# Designing a minibinder against chloramphenicol acetyltransferase

The target is bacterial chloramphenicol acetyltransferase.

Target sequence: MRSWRFARVGQDVTIYPTARIVAPERLELGDAVIIDDFVFLAAGRRTVIGSFVHLAAFTSIAGGGECVIEDFAGLSGGVRIYTGNEDYHGGSLTNPTVPPPWRLPARSFVHIGRHVLIGANAVVLPGVTLGEGAVVGAGSVVKTSCAPWGIYAGAPARRVGERPRARILALERDLRAALYDRDGRYIPAARRARPAPCPAGAGPRTAARSRAP

Starting binder sequence: MTEEEKIKKERLKQFLNFVEAMELTEEEEKGLYEALKAKGLDPEKYLFSSMWPLNRATDEWYTENVLAKRE

Modelled complex:
Amino acid sequence: MRSWRFARVGQDVTIYPTARIVAPERLELGDAVIIDDFVFLAAGRRTVIGSFVHLAAFTSIAGGGECVIEDFAGLSGGVRIYTGNEDYHGGSLTNPTVPPPWRLPARSFVHIGRHVLIGANAVVLPGVTLGEGAVVGAGSVVKTSCAPWGIYAGAPARRVGERPRARILALERDLRAALYDRDGRYIPAARRARPAPCPAGAGPRTAARSRAP
Amino acid sequence: MTEEEKIKKERLKQFLNFVEAMELTEEEEKGLYEALKAKGLDPEKYLFSSMWPLNRATDEWYTENVLAKRE
């Protein structure tokens, strides 16, 4: 059977046909998520993706651990998120062709905060937290965590600046006022094309089916 | 060590790494931990269901008490 059952999935989620999702029953997706072609997403122990998140083409999440990607995060093309690693220091044999007890990988956690931007081909190593609004430059290797609203670049990544936050946070506030109802529920695009429904049973609108670029 | 104890140790290590990235003064670090404990989010006692509330509270504290004061 080829049906995919996510642990949770919101509305206006677009997953392009060549994306590969492993263990979808351990993946949660919010609203307005775009997962491009050629993304490889292994949910591992658990993966939670919020709303308004974009995983651009060739990005991967792997390593068998846990990942959280909060609202408004954008991962550019070819980003590598690793939530676990092999023993680099000679404590076991390595790679998934070797069964226990001869392979002893570490499983960890990666947390990508709200509004984080990760540049193309950056690598995020296990155990890293990217604080809200942090920016990772293209091609960077992030070995240690990043402070909120910091700009980081290099291999290994180092802080190179600070990202202004005021306009971003104001625009988010405006967006939430426009795209969420009074109960905090996301208003899908199909429902925003109409006035508020009449209590006597406004019908569903015909929704656009294609999200291909 | 139990699986739960391994996860707790790893999550504490990850949180400390995140705090280190903020380059807090000793006074700021003390203030952070007092604020988290007041919210029931003591990193050494926090249960492992999710790092999300701890990290979000820490983001907010840093923004309000470090970044805003530098402006």
């Amino acid at each position: 059977m080829r049906s995919w059952r996510f642990a949770r999935v919101g509305q206006d989620v677009t997953i392009y046909p060549t994306a590969r999702i492993v263990a979808p029953e351990r993946l949660e997706l919010g609203d307005a998520v775009i997962i491009d072609d050629f993304v490889f997403l292994a949910a591992g122990r658990r993966t939670v993706i919020g709303s308004f998140v974009h995983l651009a083409a060739f990005t991967s999440i792997a390593g068998g651990g846990e990942c959280v990607i909060e609202d408004f995060a954008g991962l550019s093309g070819g980003v590598r998120i690793y939530t676990g690693n092999e023993d680099y220091h000679g404590g076991s044999l390595t790679n998934p062709t070797v069964p226990p007890p001869w392979r002893l990988p570490a499983r960890s956690f990666v947390h990508i905060g709200r509004h984080v931007l990760i540049g193309a081909n950056a690598v995020v190593l296990p155990g890293v937290t990217l604080g809200e609004g942090a920016v990772v430059g293209a091609g960077s290797v992030v070995k240690t965590s990043c402070a909120p609203w910091g700009i980081y670049a290099g291999a290994p990544a180092r802080r190179v600046g600070e990202r202004p936050r005021a306009r971003i946070l104001a625009l988010e506030r405006d967006l939430r006022a426009a795209l969420y109802d009074r109960d905090g529920r996301y208003i899908p695009a199909a429902r925003r094309a109409r006035p508020a429904p009449c209590p006597a049973g406004a019908g569903p609108r015909t929704a656009a089916r294609s999200r291909a670029p | 060590m139990t699986e739960e104890e391994k996860i707790k140790k790893e999550r504490l290590k990850q949180f400390l790494n995140f705090v280190e990235a903020m380059e807090l003064t000793e006074e700021e670090e003390k203030g952070l931990y007092e604020a988290l404990k007041a919210k029931g989010l003591d990193p050494e006692k926090y249960l492992f269901s999710s790092m999300w509330p701890l990290n979000r509270a820490t983001d907010e504290w840093y923004t309000e008490n470090v970044l805003a004061k530098r402006e």

All structures and binding outcomes here are computed predictions, with no affinity measurements behind them.

## The surfaces around Pro148 and His111

The first variant carries F18P and M22K in binder helix 1, and predicted binding is much weaker. In the parent, here the starting design, Phe18 rests against target Thr129, Gly131, Ser145 and Pro148, and Met22 also touches Pro148. The variant has no reliable bound structure. Proline probably disturbs the helix as well as removing the aromatic ring, while lysine brings charge to a nonpolar contact.

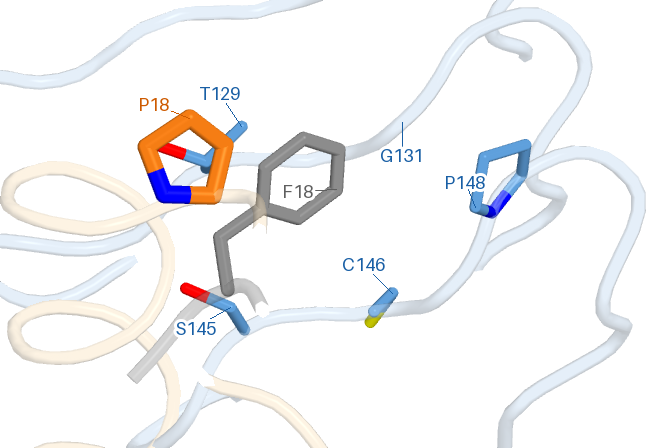
F18P is overlaid on the parent's pose near target Thr129, Ser145 and Pro148, with the old side chain gray, the new one orange and target residues blue. Here and below, any dashes link polar atoms that lie close in one sampled model; the text counts only contacts that most of the models share.

Combining D59K and Y62L in helix 3 is predicted to impair binding severely. The parent's Asp59 hydrogen-bonds to the backbone of target Glu132, despite lying near the negative charges of that residue and Glu70. Binder Tyr62 covers target Ala147 and Pro148. Lysine might seem suited to the acidic neighbors, but no dependable pose emerges, and losing the tyrosine ring could outweigh any benefit.

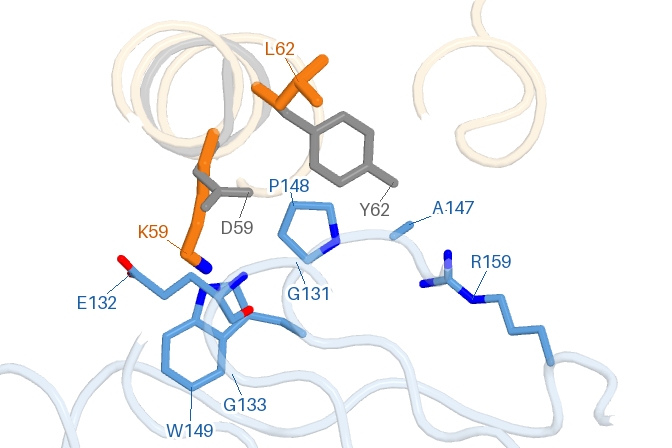
D59K and Y62L are overlaid on the parent's pose beside target Glu132, Ala147 and Pro148.

With N55Y in helix 3 and E71Y at the binder's C terminus, predicted binding is reduced. Tyr55 gives up asparagine's hydrogen bond to target His111, but stays against that ring and forms a hydrogen bond to Thr129. Tyr71 touches target Glu162 in place of making a salt bridge to Arg165. Elsewhere, binder Ile7 meets target Arg45, and binder Gln14 bonds to the Val128 backbone. These additions may not repay the lost salt bridge.

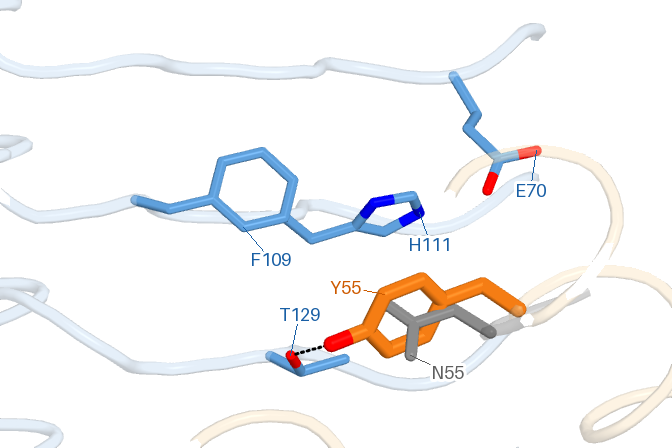
N55Y is shown with target Phe109, His111 and Thr129.

The pair A21R and E71R is predicted to be very harmful. Binder Ala21, in helix 1, normally sits against target Ser145 and Cys146, where arginine may not fit. The terminal replacement also puts a positive charge on the former partner of target Arg165. Either could explain why the complex cannot be modelled with confidence.

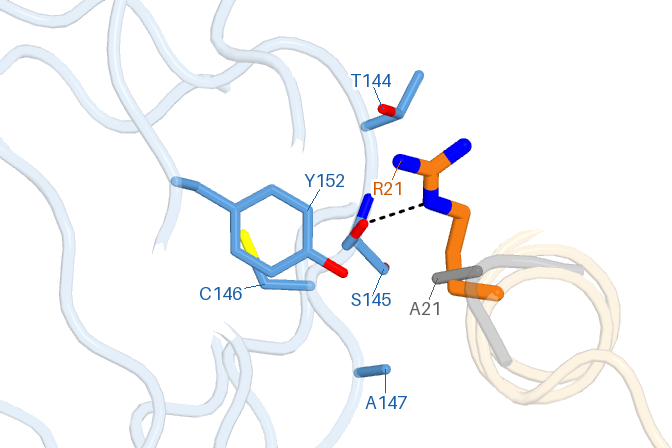
A21R is shown beside target Ser145, Cys146 and Ala147.

## The binder's central contacts

Introducing N55I and D59N into helix 3 makes predicted binding stronger. Ile55 trades the hydrogen bond to target His111 for nonpolar contact with His111 and Thr129. Asn59 loses its contact with target Pro148, but keeps the bond to the Glu132 backbone without placing a negative charge near Glu70 and Glu132. Binder Gln14 also gains a bond to the target's Val128 backbone. Better packing and less repulsion are both plausible causes. This variant becomes the parent.

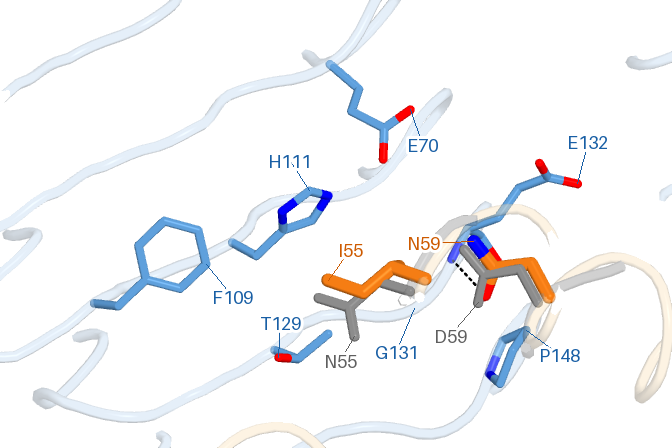
N55I and D59N are shown among target Glu70, His111, Thr129 and Glu132.

After Q14V in helix 1 and N59Y in helix 3, predicted binding is essentially unchanged. Valine still touches target Gly127 but cannot make glutamine's hydrogen bonds to Thr129 and the backbones of Phe109 and Val128. Tyr59 exchanges the Glu132 backbone bond for one to target Glu70, and lies against Glu70, Glu132 and Pro148. Binder Glu10 also engages target Ser108 and Phe109. Gains may balance losses, and the parent is kept.

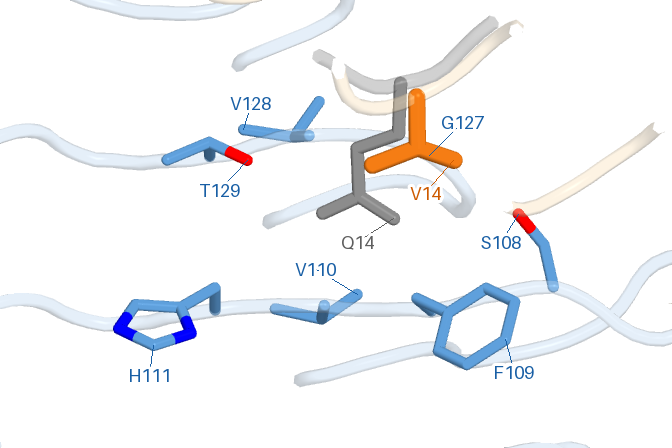
Q14V is shown near target Phe109, Gly127, Val128 and Thr129.

Together, W52Y and N59D are predicted to be harmless, though they offer no advantage and are not retained. Binder Trp52, in helix 3, spans target Val48, Val68, Glu70 and His111, whereas tyrosine reaches only Glu70, to which it hydrogen-bonds. Asp59 keeps the Glu132 backbone bond but restores the unfavorable pairing of charges, and binder Gln14 loses its bond to Val128. Neither the broad tryptophan ring nor a neutral residue 59 therefore appears essential.

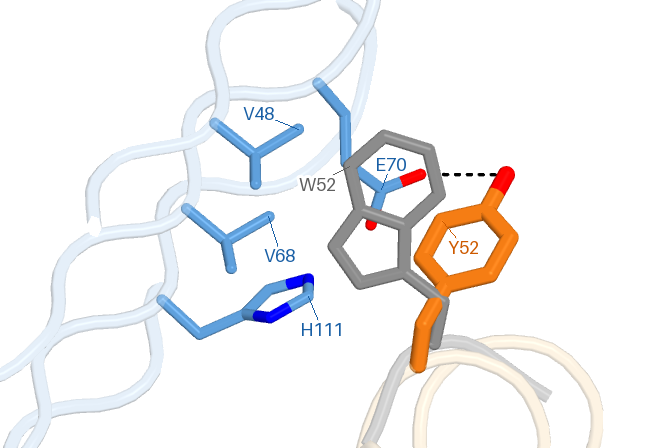
W52Y is shown with target Val48, Val68, Glu70 and His111.

## The far end of helix 3

A variant with Y62D and L67E has far weaker predicted binding. In the parent, binder Tyr62 lies on target Ala147 and Pro148, and Leu67 lies against Trp149 and Arg165. No convincing pose remains. Carboxylates are costly to remove from water and probably substitute poorly for these packing side chains, even with an arginine nearby.

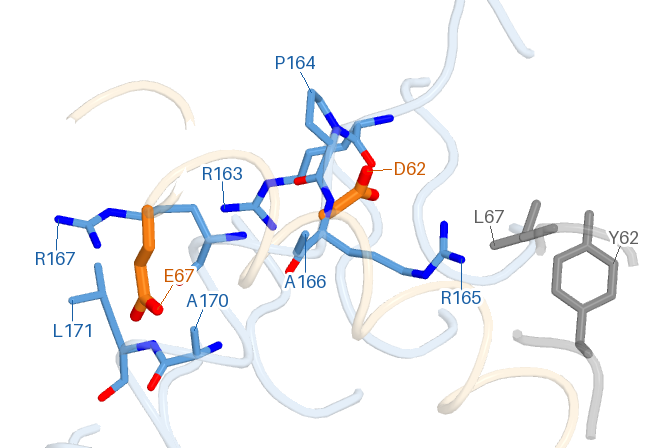
Y62D and L67E are overlaid on the parent's pose near target Pro164, Arg165 and Ala166.

R56N with L67W, both in helix 3, is predicted to impair binding greatly. Binder Arg56 forms a salt bridge to target Glu70, which the shorter, neutral asparagine scarcely reaches. Trp67 preserves the contacts with target Trp149 and Arg165 and adds Glu162, but binder Asn59 loses its bond to the Glu132 backbone. The missing polar interactions are a likely cost, although the bulky tryptophan may contribute.

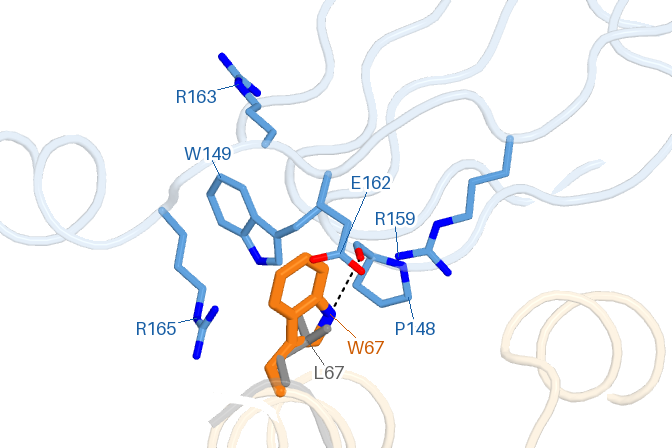
L67W is shown beside target Trp149, Glu162 and Arg165.

## The Ser145 loop and neighboring contacts

Predicted binding is sharply reduced by F18V and A21E in helix 1. The model cannot place this variant reliably. Valine is probably too short to cover the target surface from Thr129 to Pro148 as phenylalanine does, and glutamate puts bulk and charge where alanine meets Ser145 and Cys146.

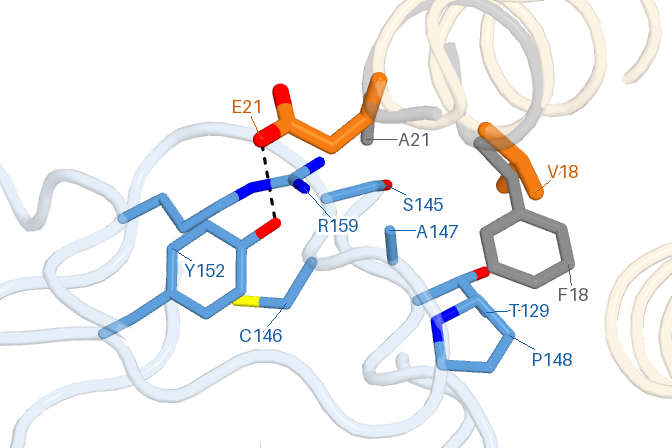
F18V and A21E are shown near target Thr129, Ser145, Cys146 and Pro148.

For A21L with L67E, predicted binding is again much weaker, and the pose is uncertain. Leucine keeps binder position 21 nonpolar but may crowd target Ser145 and Cys146. Glutamate at 67 simultaneously removes the hydrophobic partner of target Trp149, so the two effects cannot be separated.

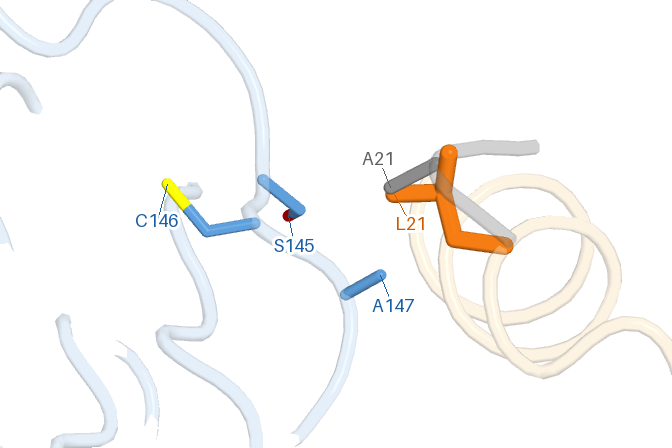
A21L is shown against target Ser145, Cys146 and Ala147.

Pairing A21L with E71M is also predicted to be highly harmful. Binder Leu67 is intact this time, yet no credible complex results. That adds to the suspicion of crowding at the target's Ser145 loop, although methionine also cannot maintain the terminal side-chain salt bridge to target Arg165.

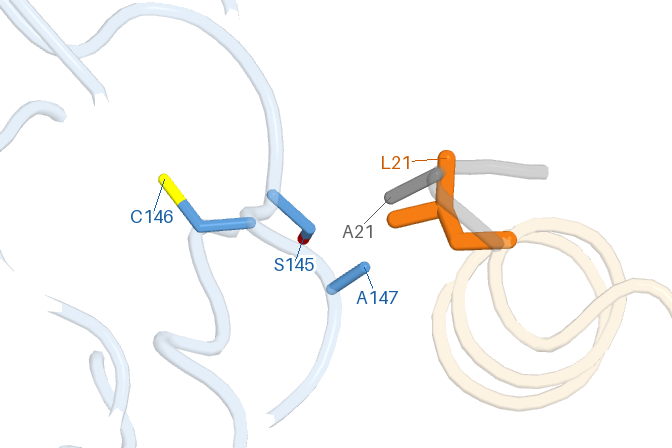
Target Ser145, Cys146 and Ala147 are drawn beside A21L.

When A21H accompanies L67E, predicted binding falls steeply. Histidine places a rigid ring where the binder's methyl group met target Ser145 and Cys146, and glutamate again replaces the leucine beside target Trp149. With no trustworthy pose, crowding and lost packing both remain possible explanations.

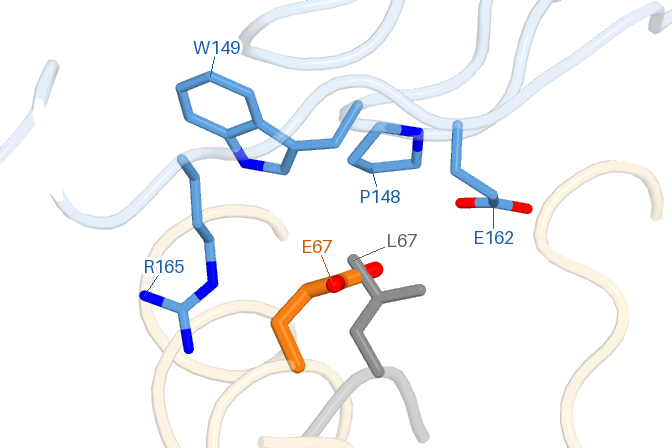
L67E is shown with target Trp149, Glu162 and Arg165.

The combination of Q14V and Y62L is predicted to impair binding heavily. Val14 touches target Phe109 and Gly127 without glutamine's hydrogen bonds, and binder Glu10 again engages Ser108 and Phe109. Leu62 keeps target Pro148 but loses Ala147, while binder Asn59 loses its Glu132 backbone bond. Because Q14V was tolerated alongside N59Y, suspicion falls on the loss of Tyr62, though Tyr59 may have compensated in that earlier variant.

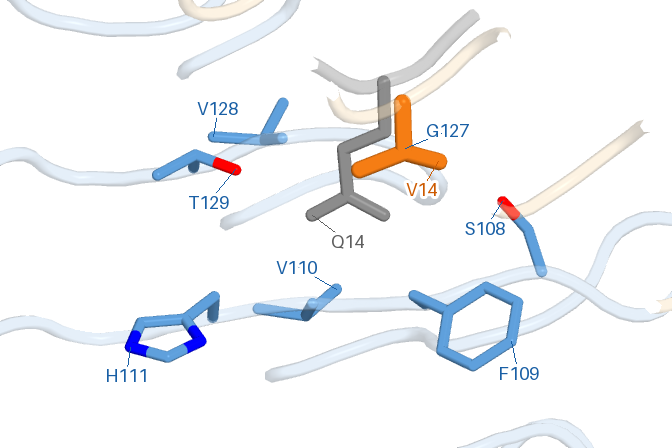
Q14V is shown among target Ser108, Phe109, Gly127 and Thr129.

## Contacts with Glu70

With A21W and R56E, predicted binding is far weaker and no pose is well supported. Tryptophan would need much more room than alanine against target Ser145 and Cys146. Glutamate at binder position 56 would also turn the salt bridge with target Glu70 into a repulsion.

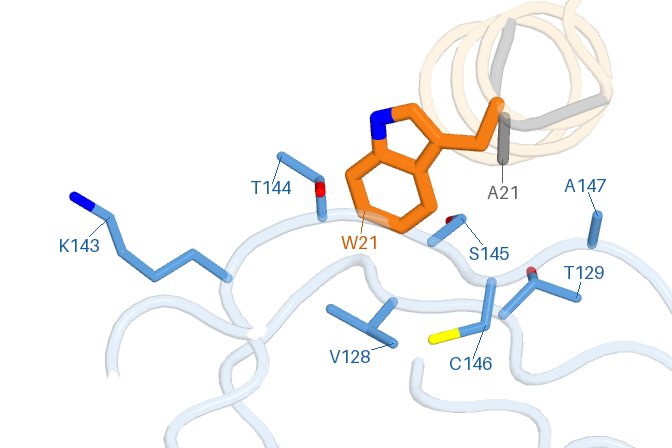
A21W is overlaid on the parent's pose beside target Thr144, Ser145 and Cys146.

The replacements T2S and W52R are predicted to improve binding. Binder position 2, in the N-terminal loop, makes no persistent target contact as either threonine or serine. Arg52 gives up tryptophan's contacts with target Val48 and His111, but still lies against Val68 and forms a salt bridge to Glu70. This new charge pairing is the likelier source of the gain, although T2S is not tested separately. Both replacements are kept.

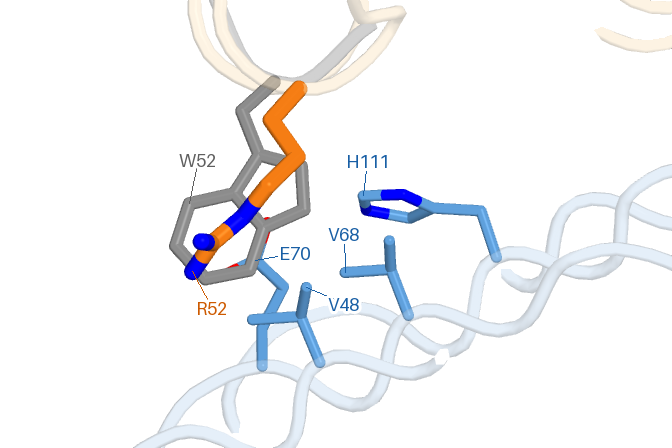
W52R is shown with target Val48, Val68, Glu70 and His111.

## What the target asks of a binder

The best design carries T2S, W52R, N55I and D59N. It has a confidently modelled interface and stronger predicted binding than the starting design.

Final binder sequence: MSEEEKIKKERLKQFLNFVEAMELTEEEEKGLYEALKAKGLDPEKYLFSSMRPLIRATNEWYTENVLAKRE

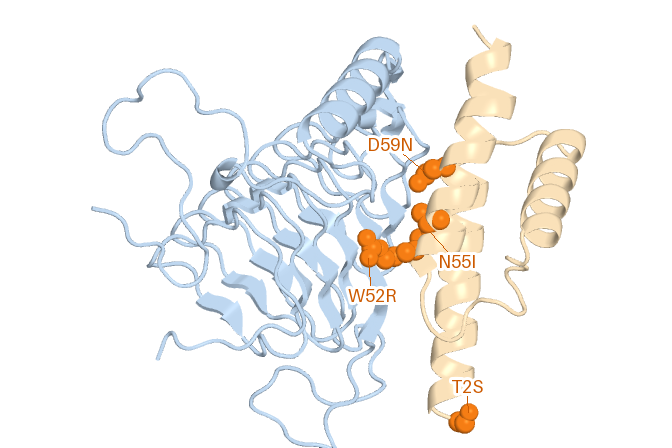
The final complex is shown with the target pale blue, the binder pale orange and side chains that differ from the start as orange spheres.

Since the replacements all come in pairs, preferences at single positions are inferences. Near target Glu70, the predictions favor positive charge, supplied by binder Arg52 and Arg56. They favor nonpolar Ile55 against target Phe109, His111 and Thr129, together with Asn59 at the Glu132 backbone. Position 59 is relatively permissive, accepting tyrosine or aspartate in the combinations tried.

Around target Ser145 to Pro148, the predictions favor aromatic side chains at binder positions 18 and 62, with Met22 alongside and a small alanine at 21. Toward the C terminus, they favor Leu67 against target Trp149 and Glu71 paired with Arg165. In helix 1, Gln14 supplies hydrogen bonds that appear replaceable in some settings, and Arg11 makes an untested salt bridge to target Glu66.

The changes to avoid, according to these predictions, are enlarging Ala21, shrinking Phe18 or Tyr62, putting proline into helix 1, making position 62 or 67 acidic, and removing the salt bridges of Arg56 or Glu71.